The starting design is a 126-residue nanobody (VHH) directed at a DUF4214 domain-containing protein from Thermotogales. It has no reliably predicted position on the target, so its contacts cannot be assigned. All structures and effects described here come from computational prediction, and binding has not been measured.

Target sequence: MEELKAIASACITDNRIYEIVYTISRMSEGDLQNFRSKVVGYFMARNSPEDMEAYKFYKIILEDENAKKVLELYEEIKNRKGQ

Starting design: QVQLVESGGGLVQPGGSLRLSCAASGFTIGSNEDLIIGWFRQAPGQGLEAVAAILVSGNTKYYADSVKGRFTISRDNSKNTLYLQMNSLRAEDTAVYYCAAKIYYPDDSRTLKDYWGQGTLVTVSS

Predicted complex (target, then binder):
């Protein structure tokens, strides 16, 4: 839960993170499963310091409907700032 | 201390099947949410190829295009063991197969560590 709030805040400050989350949130179940598999393959085959943060991000955002939950939190944060 | 021990390799005819096992110790496959564990192979004169892997959290599986539909990765948490079922084997599947695990330690130095087994030889030949 705290991880989802942190990602939502990152979406506010970095539009590329928002674009990734938005894209994942719109995937069909079949496309999402295929993307999860590619993420697993990518991190299995690579080992760099940057991969640790990317791995954590993708592990979180690809589970359940977490991309959609992040966008809900993002909109809540934007509404408070807009006020 | 983390150890990975492969077994189940051998000589098999084209079209045949083998099941590889990877017994893990020093960590628990079923309780490690950040674990990616899987199989690599290296054919004679070739580089290392990722074959199949599981992200334990969510049980998400990866397969290389060259093995999709023929190989199945699985695990048995009660035996702390990873498996690779290899069906419809071809000559190009001849390789040393390695079990490998990537373990992320978030509570320590936030490190990602790689562990490898010693390998098991699979030969597919008439």
């Amino acid at each position: 839960m705290e991880e989802l709030k942190a990602i939502a805040s990152a979406c506010i400050t970095d539009n590329r993170i928002y674009e990734i989350v938005y894209t994942i949130s719109r995937m069909s179940e079949g496309d999402l499963q295929n993307f999860r598999s590619k993420v697993v393959g990518y991190f299995m085959a690579r080992n760099s310091p940057e991969d640790m943060e990317a791995y954590k991000f993708y592990k979180i955002i690809l589970e359940d409907e977490n991309a959609k939950k992040v966008l809900e939190l993002y909109e809540e944060i934007k509404n408070r700032k807009g006020q | 201390q983390v150890q990975l021990v492969e077994s189940g390799g051998g000589l098999v005819q084209p079209g045949g099947s083998l099941r590889l096992s990877c017994a893990a110790s020093g960590f628990t496959i079923g309780s490690n949410e950040d674990l990616i564990i899987g199989w690599f192979r290296q054919a004679p004169g070739q580089g290392l190829e990722a074959v199949a892997a599981i992200l334990v959290s969510g049980n998400t599986k990866y397969y290389a295009d060259s093995v999709k539909g023929r190989f199945t990765i699985s695990r048995d948490n009660s035996k702390n063991t990873l498996y690779l079922q290899m069906n419809s084997l071809r000559a190009e599947d001849t390789a040393v197969y390695y079990c490998a695990a990537k373990i992320y330690y978030p509570d320590d130095s936030r490190t990602l560590k790689d562990y490898w087994g010693q390998g098991t030889l699979v030969t597919v030949s008439s």

Residues are numbered sequentially along each chain, without an antibody numbering scheme. Mutations are always in the binder, and target residues are identified as such.

The first design carries D34→N in CDR1 and D114→S in CDR3, removing two negative charges. Predicted stability is about unchanged, and the start remains the running best. In this model N34 lies at the edge of contact with target Y55 and K59, and S114 hydrogen-bonds to target N47, but neither brings a net benefit.

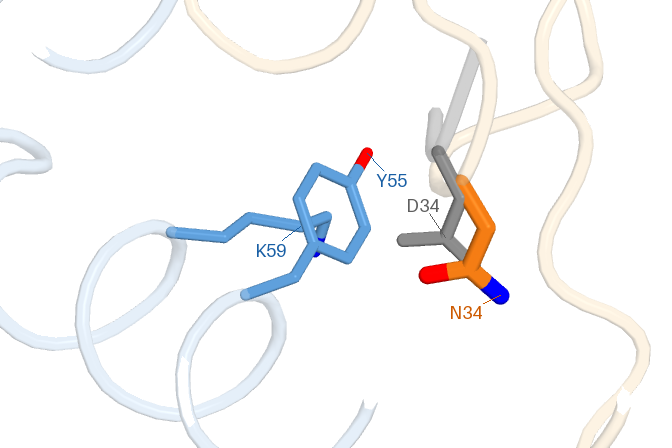
D34→N beside target Y55 and K59, with the old side chain in gray, the new one in orange and target residues in blue. Here and below, any dashes link polar atoms that lie close in one sampled model; a bond that most other predictions lack is treated as absent in the text.

L55→F in CDR2 and K102→Y in CDR3 put aromatic rings in place of a leucine and a lysine. The pair is predicted to destabilize the complex. The binder still has no dependable placement, so no contact explains the loss.

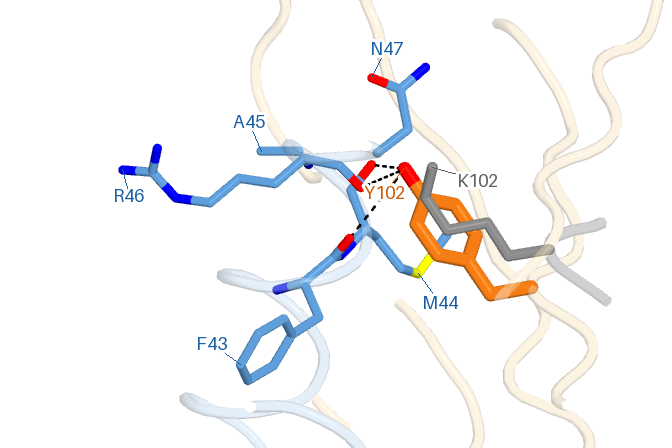
K102→Y with target F43, M44, A45, R46 and N47.

L55→T and the CDR3 mutation R110→S introduce small hydroxyl-bearing side chains. The prediction stays level with the start, and the binding geometry remains unresolved.

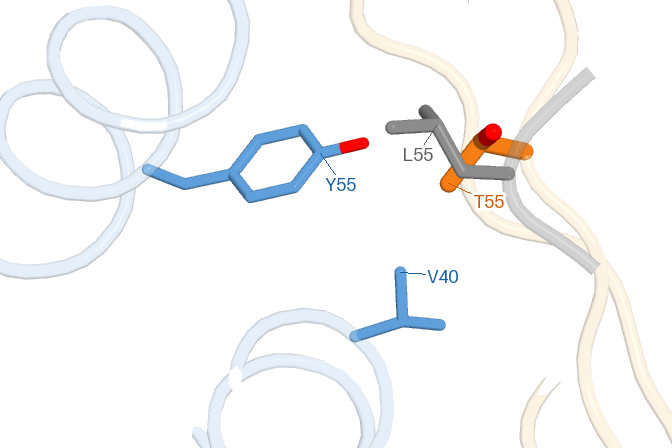
L55→T with target V40 and Y55.

In CDR1, L35→G removes a side chain and I36→V shortens its neighbor. Neither a gain nor a loss is predicted, and the model again fails to settle on an interface.

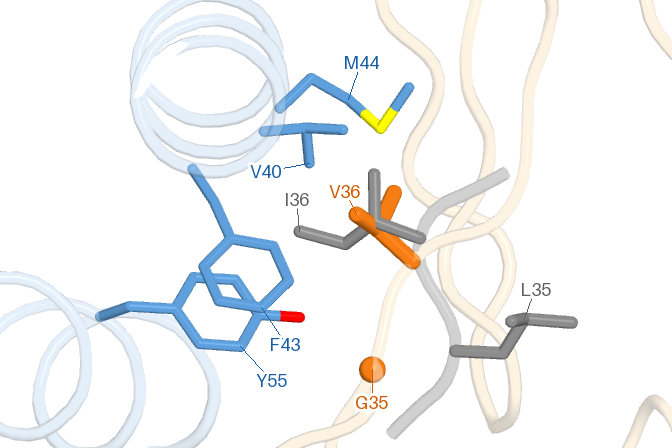
L35→G and I36→V with target V40, F43, M44 and Y55.

D34→L and I36→L place two leucines in the same loop, one at the expense of a charge. The result is a predicted loss against the start. Without a trustworthy structure, its cause stays open.

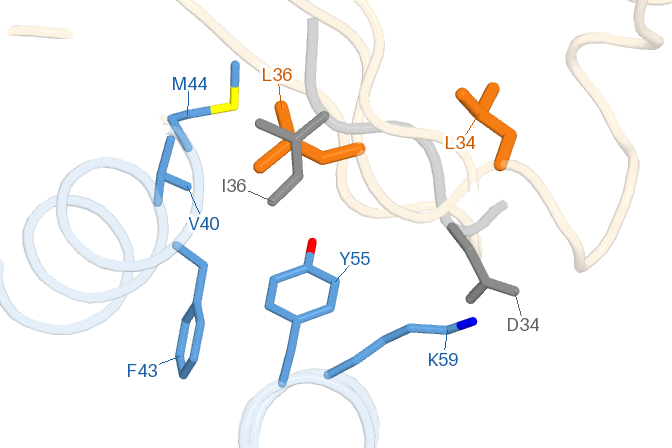
D34→L and I36→L with target V40, F43, M44, Y55 and K59.

A53→M and T60→D add bulk and a negative charge to CDR2. This design is predicted to destabilize the complex and yields no interpretable contacts. The start is still the running best.

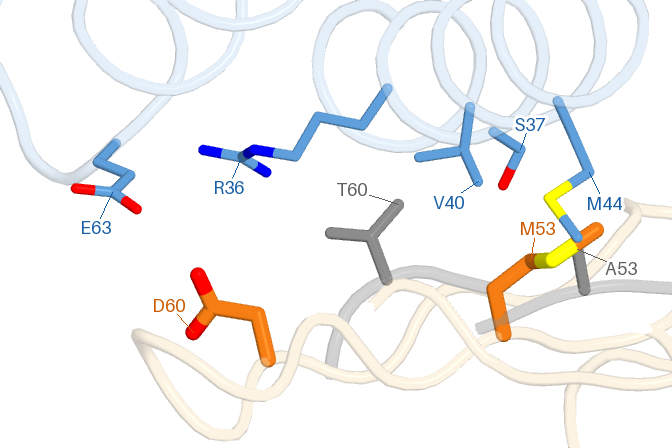
A53→M and T60→D with target R36, S37, V40, M44 and E63.

G58→T in CDR2 and L112→V in CDR3 introduce β-branched side chains at two positions with no assigned partners. A large predicted gain follows, and this design becomes the running best. The binder now has a defined position on a mostly helical surface, with T58 resting against target E63 and V112 grazing target S48, P49 and M52. These contacts are modest for so large an effect. Replacing a flexible glycine may help hold CDR2 in shape, although the two mutations are not tested separately.

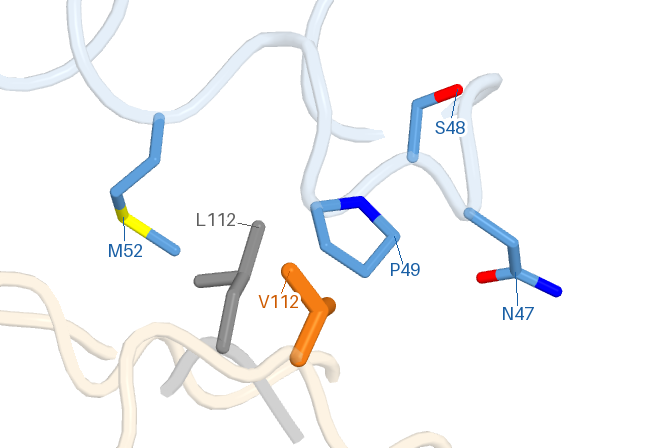
L112→V with target N47, S48, P49 and M52.

On that background, the next design makes A53→G and T60→F. In the running best, A53 lies against target M44, and T60 against target R36 and V40. The mutations are predicted to stabilize the complex, and both are carried forward. F60 keeps the contact with target R36 and reaches target L62 and E63, while G53 only brushes target V40 and M44.

The surrounding interface also shifts. Binder L55 moves from target V40 to Y55, binder Y62 takes over from binder I36 against target M44, and binder Y104 loses a hydrogen bond to the backbone of target F43. The phenyl ring plausibly covers the leucine and the aliphatic stems of the charged residues, while glycine may leave room for the loop to settle.

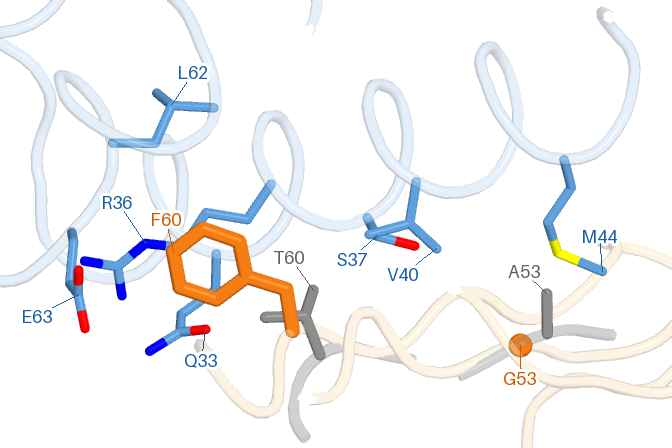
A53→G and T60→F with target R36, V40, M44, L62 and E63.

L55→M alters a residue that contacts target Y55, and T111→I alters a CDR3 residue that only skims target M52. Together they give a predicted gain and become part of the running best. M55 spans target V40, Y55 and K59, whereas I111 remains as peripheral as the threonine. The gain comes despite the loss of binder K102's hydrogen bond to target N47 and of binder P106's contact with target K56. A flexible, unbranched methionine probably fits this surface better than leucine, but a contribution from I111 cannot be excluded.

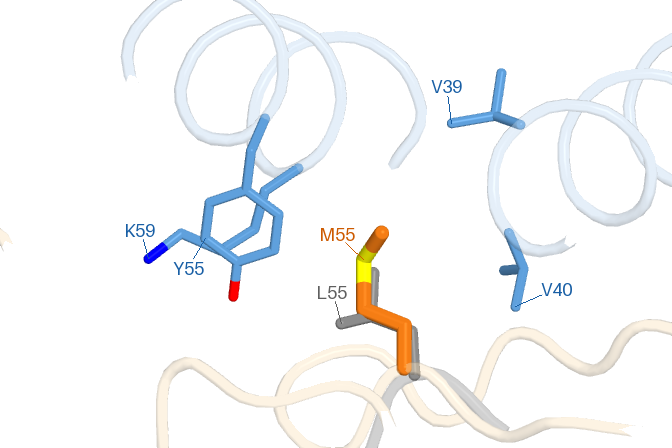
L55→M with target V39, V40, Y55 and K59.

I36→L is next combined with Y62→K in CDR2. I36 sits against target F43, and the Y62 ring covers target S37, V40, G41 and M44. The combination is predicted to destabilize the complex and is not kept. L36 touches target V40, F43, M44 and Y55, and binder R110 gains contact with target M52, but K62 retains only target S37 and V40. A glycine such as target G41 leaves a flat patch on a helix that suits a ring, so losing tyrosine may outweigh the added contacts. Leucine may also be at fault, since both designs containing L36 are predicted losses.

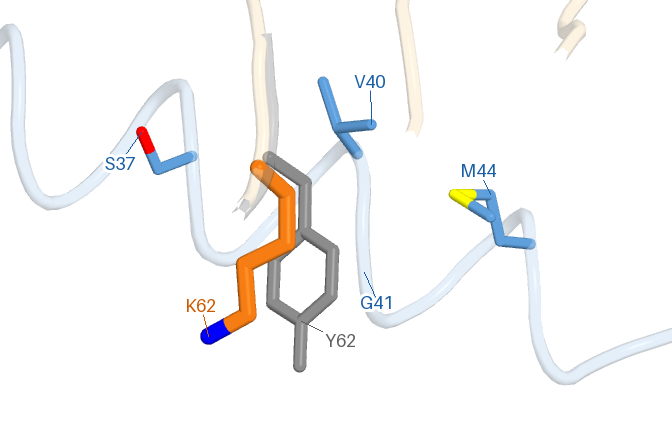
Y62→K with target S37, V40, G41 and M44.

In CDR3, Y104→E replaces a ring that lies on target M52 and Y55, while V112→L restores the starting residue where valine lightly touches target N47, S48, P49 and M52. The outcome is a predicted loss. Both new side chains contact target M52, E104 forms a salt bridge with target K56, and binder I36 reaches target Y55. However, target Y55 loses the neighboring ring and its hydrogen bond from binder D34. Binder R110 also gives up its salt bridge with target E53, though it escapes the like charge of target K56. The new ion pair apparently does not repay this disruption, and the share due to L112 is unknown.

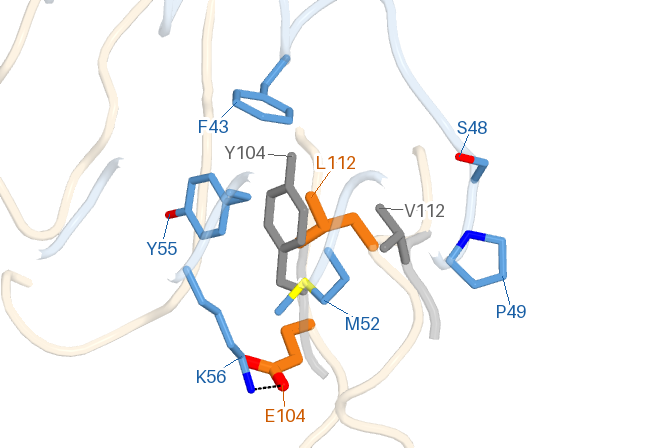
Y104→E and V112→L with target F43, S48, P49, M52, Y55 and K56.

Another design pairs K61→T in CDR2 with Y105→F in CDR3. K61 hydrogen-bonds through its backbone to target S37, and Y105 makes only marginal contact with target M52. Predicted stability is essentially the same, so the running best stands. Both contacts persist, as expected for a main-chain hydrogen bond and a side chain at the rim of the interface.

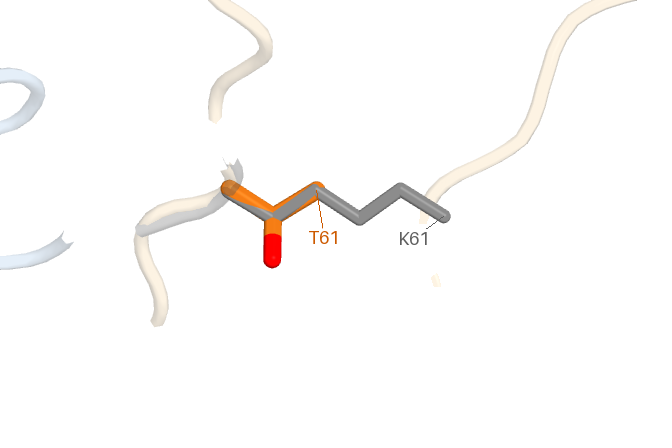
K61→T, with no target residue near enough to be drawn.

D34→L and M55→R change two residues that share partners. D34 lies against target Y55, hydrogen-bonds to it and forms a salt bridge with target K59, while M55 contacts both of these and target V40. This design is predicted to destabilize the complex strongly. L34 has no persistent contact with the target. R55 keeps the partners of methionine and adds a hydrogen bond to the backbone of target K59 and a salt bridge with target E63.

Elsewhere, binder F60 separates from target L62 and E63, and binder K102 from target F43, while binder I36 and A50 meet target M44 and binder F40 meets target A45. Losing the polar interactions of D34 is a likely cause, consistent with the earlier loss involving D34→L. Arginine may add to it by competing with binder F60 for target E63.

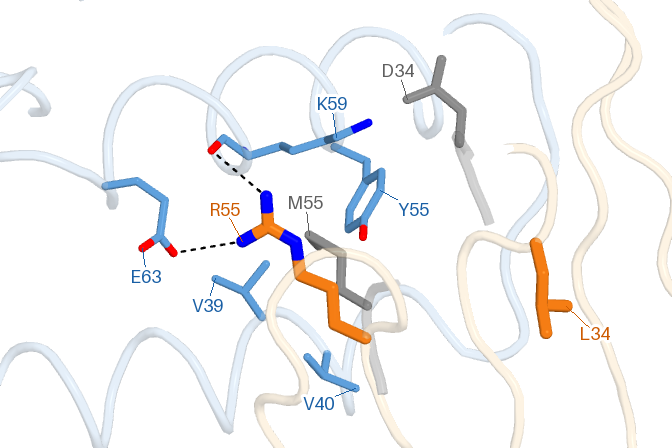
D34→L and M55→R with target V39, V40, Y55, K59 and E63.

L35→I and Y105→L affect residues that only graze target Y55 and M52, respectively. The predicted effect is neutral, and neither is retained. The new side chains are just as loosely engaged, although binder I36 gains contact with target Y55. Both positions appear to contribute little directly to the interface.

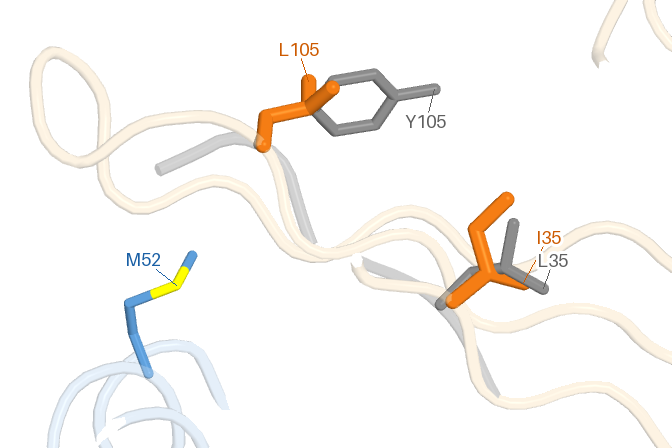
L35→I and Y105→L with target M52.

K102→Y is then paired with Y105→I. K102 lies along target F43 and M44 and hydrogen-bonds to the backbone of target R46, while Y105 sits at the fringe of target M52. The predicted loss is large. Y102 instead hydrogen-bonds to the backbone of target M44 and leans on target N47, and I105 makes no lasting contact.

The disturbance spreads: binder D34 loses its hold on target Y55, and binder Y62 leaves target S37. New contacts join the backbone of binder E33 to target K59, binder I36 to target Y55, and binder V112 to target M52. Because position 105 tolerates phenylalanine and leucine, K102→Y is the likelier cause. Lysine can lay its slender chain over nonpolar residues and offer its amine to a backbone carbonyl near the helix end, a geometry tyrosine probably cannot match.

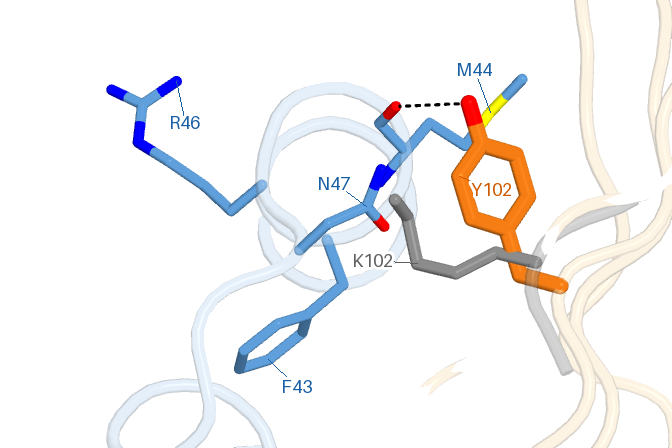
K102→Y with target F43, M44, R46 and N47.

In CDR2, I54→F enlarges a residue that scarcely reaches target V40, and F60→Y adds a hydroxyl to the ring lying on target R36, L62 and E63. The pair is predicted to destabilize the complex. F54 remains marginal, while Y60 stays against target R36 and L62 and hydrogen-bonds to target R36, E63 and the backbone of L62. Binder M55 loses target V40, and binder I36 gains target Y55. The new hydrogen bonds may not repay the cost of removing water from the hydroxyl, or F54 may distort the loop. The contacts do not distinguish these possibilities.

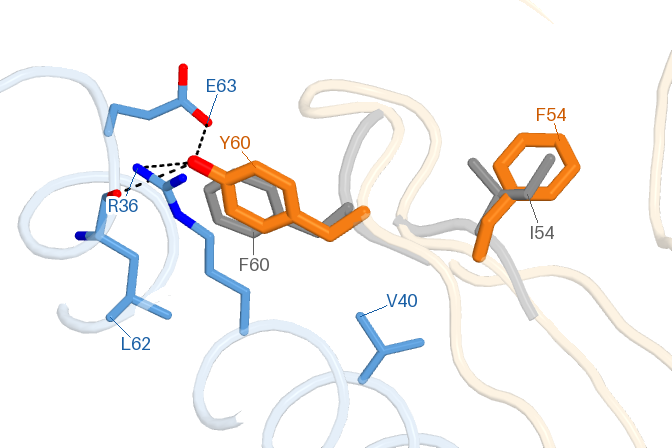
I54→F and F60→Y with target R36, V40, L62 and E63.

The best design overall carries A53→G, L55→M, G58→T, T60→F, T111→I and L112→V. It shows a large predicted gain over the start, and its interface is modelled with confidence.

Final design: QVQLVESGGGLVQPGGSLRLSCAASGFTIGSNEDLIIGWFRQAPGQGLEAVAGIMVSTNFKYYADSVKGRFTISRDNSKNTLYLQMNSLRAEDTAVYYCAAKIYYPDDSRIVKDYWGQGTLVTVSS

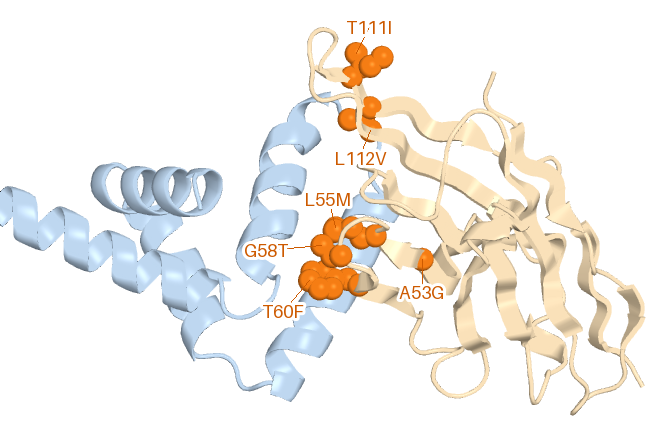
The whole final complex, with the target in pale blue, the binder in pale orange and side chains that differ from the start as orange spheres.

Against this target, the predictions favor a binder that covers the exposed nonpolar surface around target V40, F43, M44, M52, Y55 and L62. CDR2 supplies much of that cover, through a flexible methionine at 55, a phenylalanine at 60 and a tyrosine at 62 over target G41. Binder I36, framework F40 and CDR3 Y104 complete it. Glycine at binder position 53, threonine at 58 (finally against target K59), isoleucine at 111 and valine at 112 accompany predicted gains, though every gain comes from a pair of mutations.

The favored polar contacts surround this patch: binder D34 with target Y55 and K59, binder K102 with the backbone of target R46, binder R110 with target E53, binder D114 with target N47, and the backbone of binder K61 with target S37. The side chains at binder positions 35, 61 and 105 appear more forgiving. The predictions disfavor designs that put leucine at binder position 34 or 36, arginine at 55 or tyrosine at 102, or that exchange the rings at 62 and 104 for charged residues. An added hydrogen bond or salt bridge is not enough for a predicted gain when the existing packing is disturbed.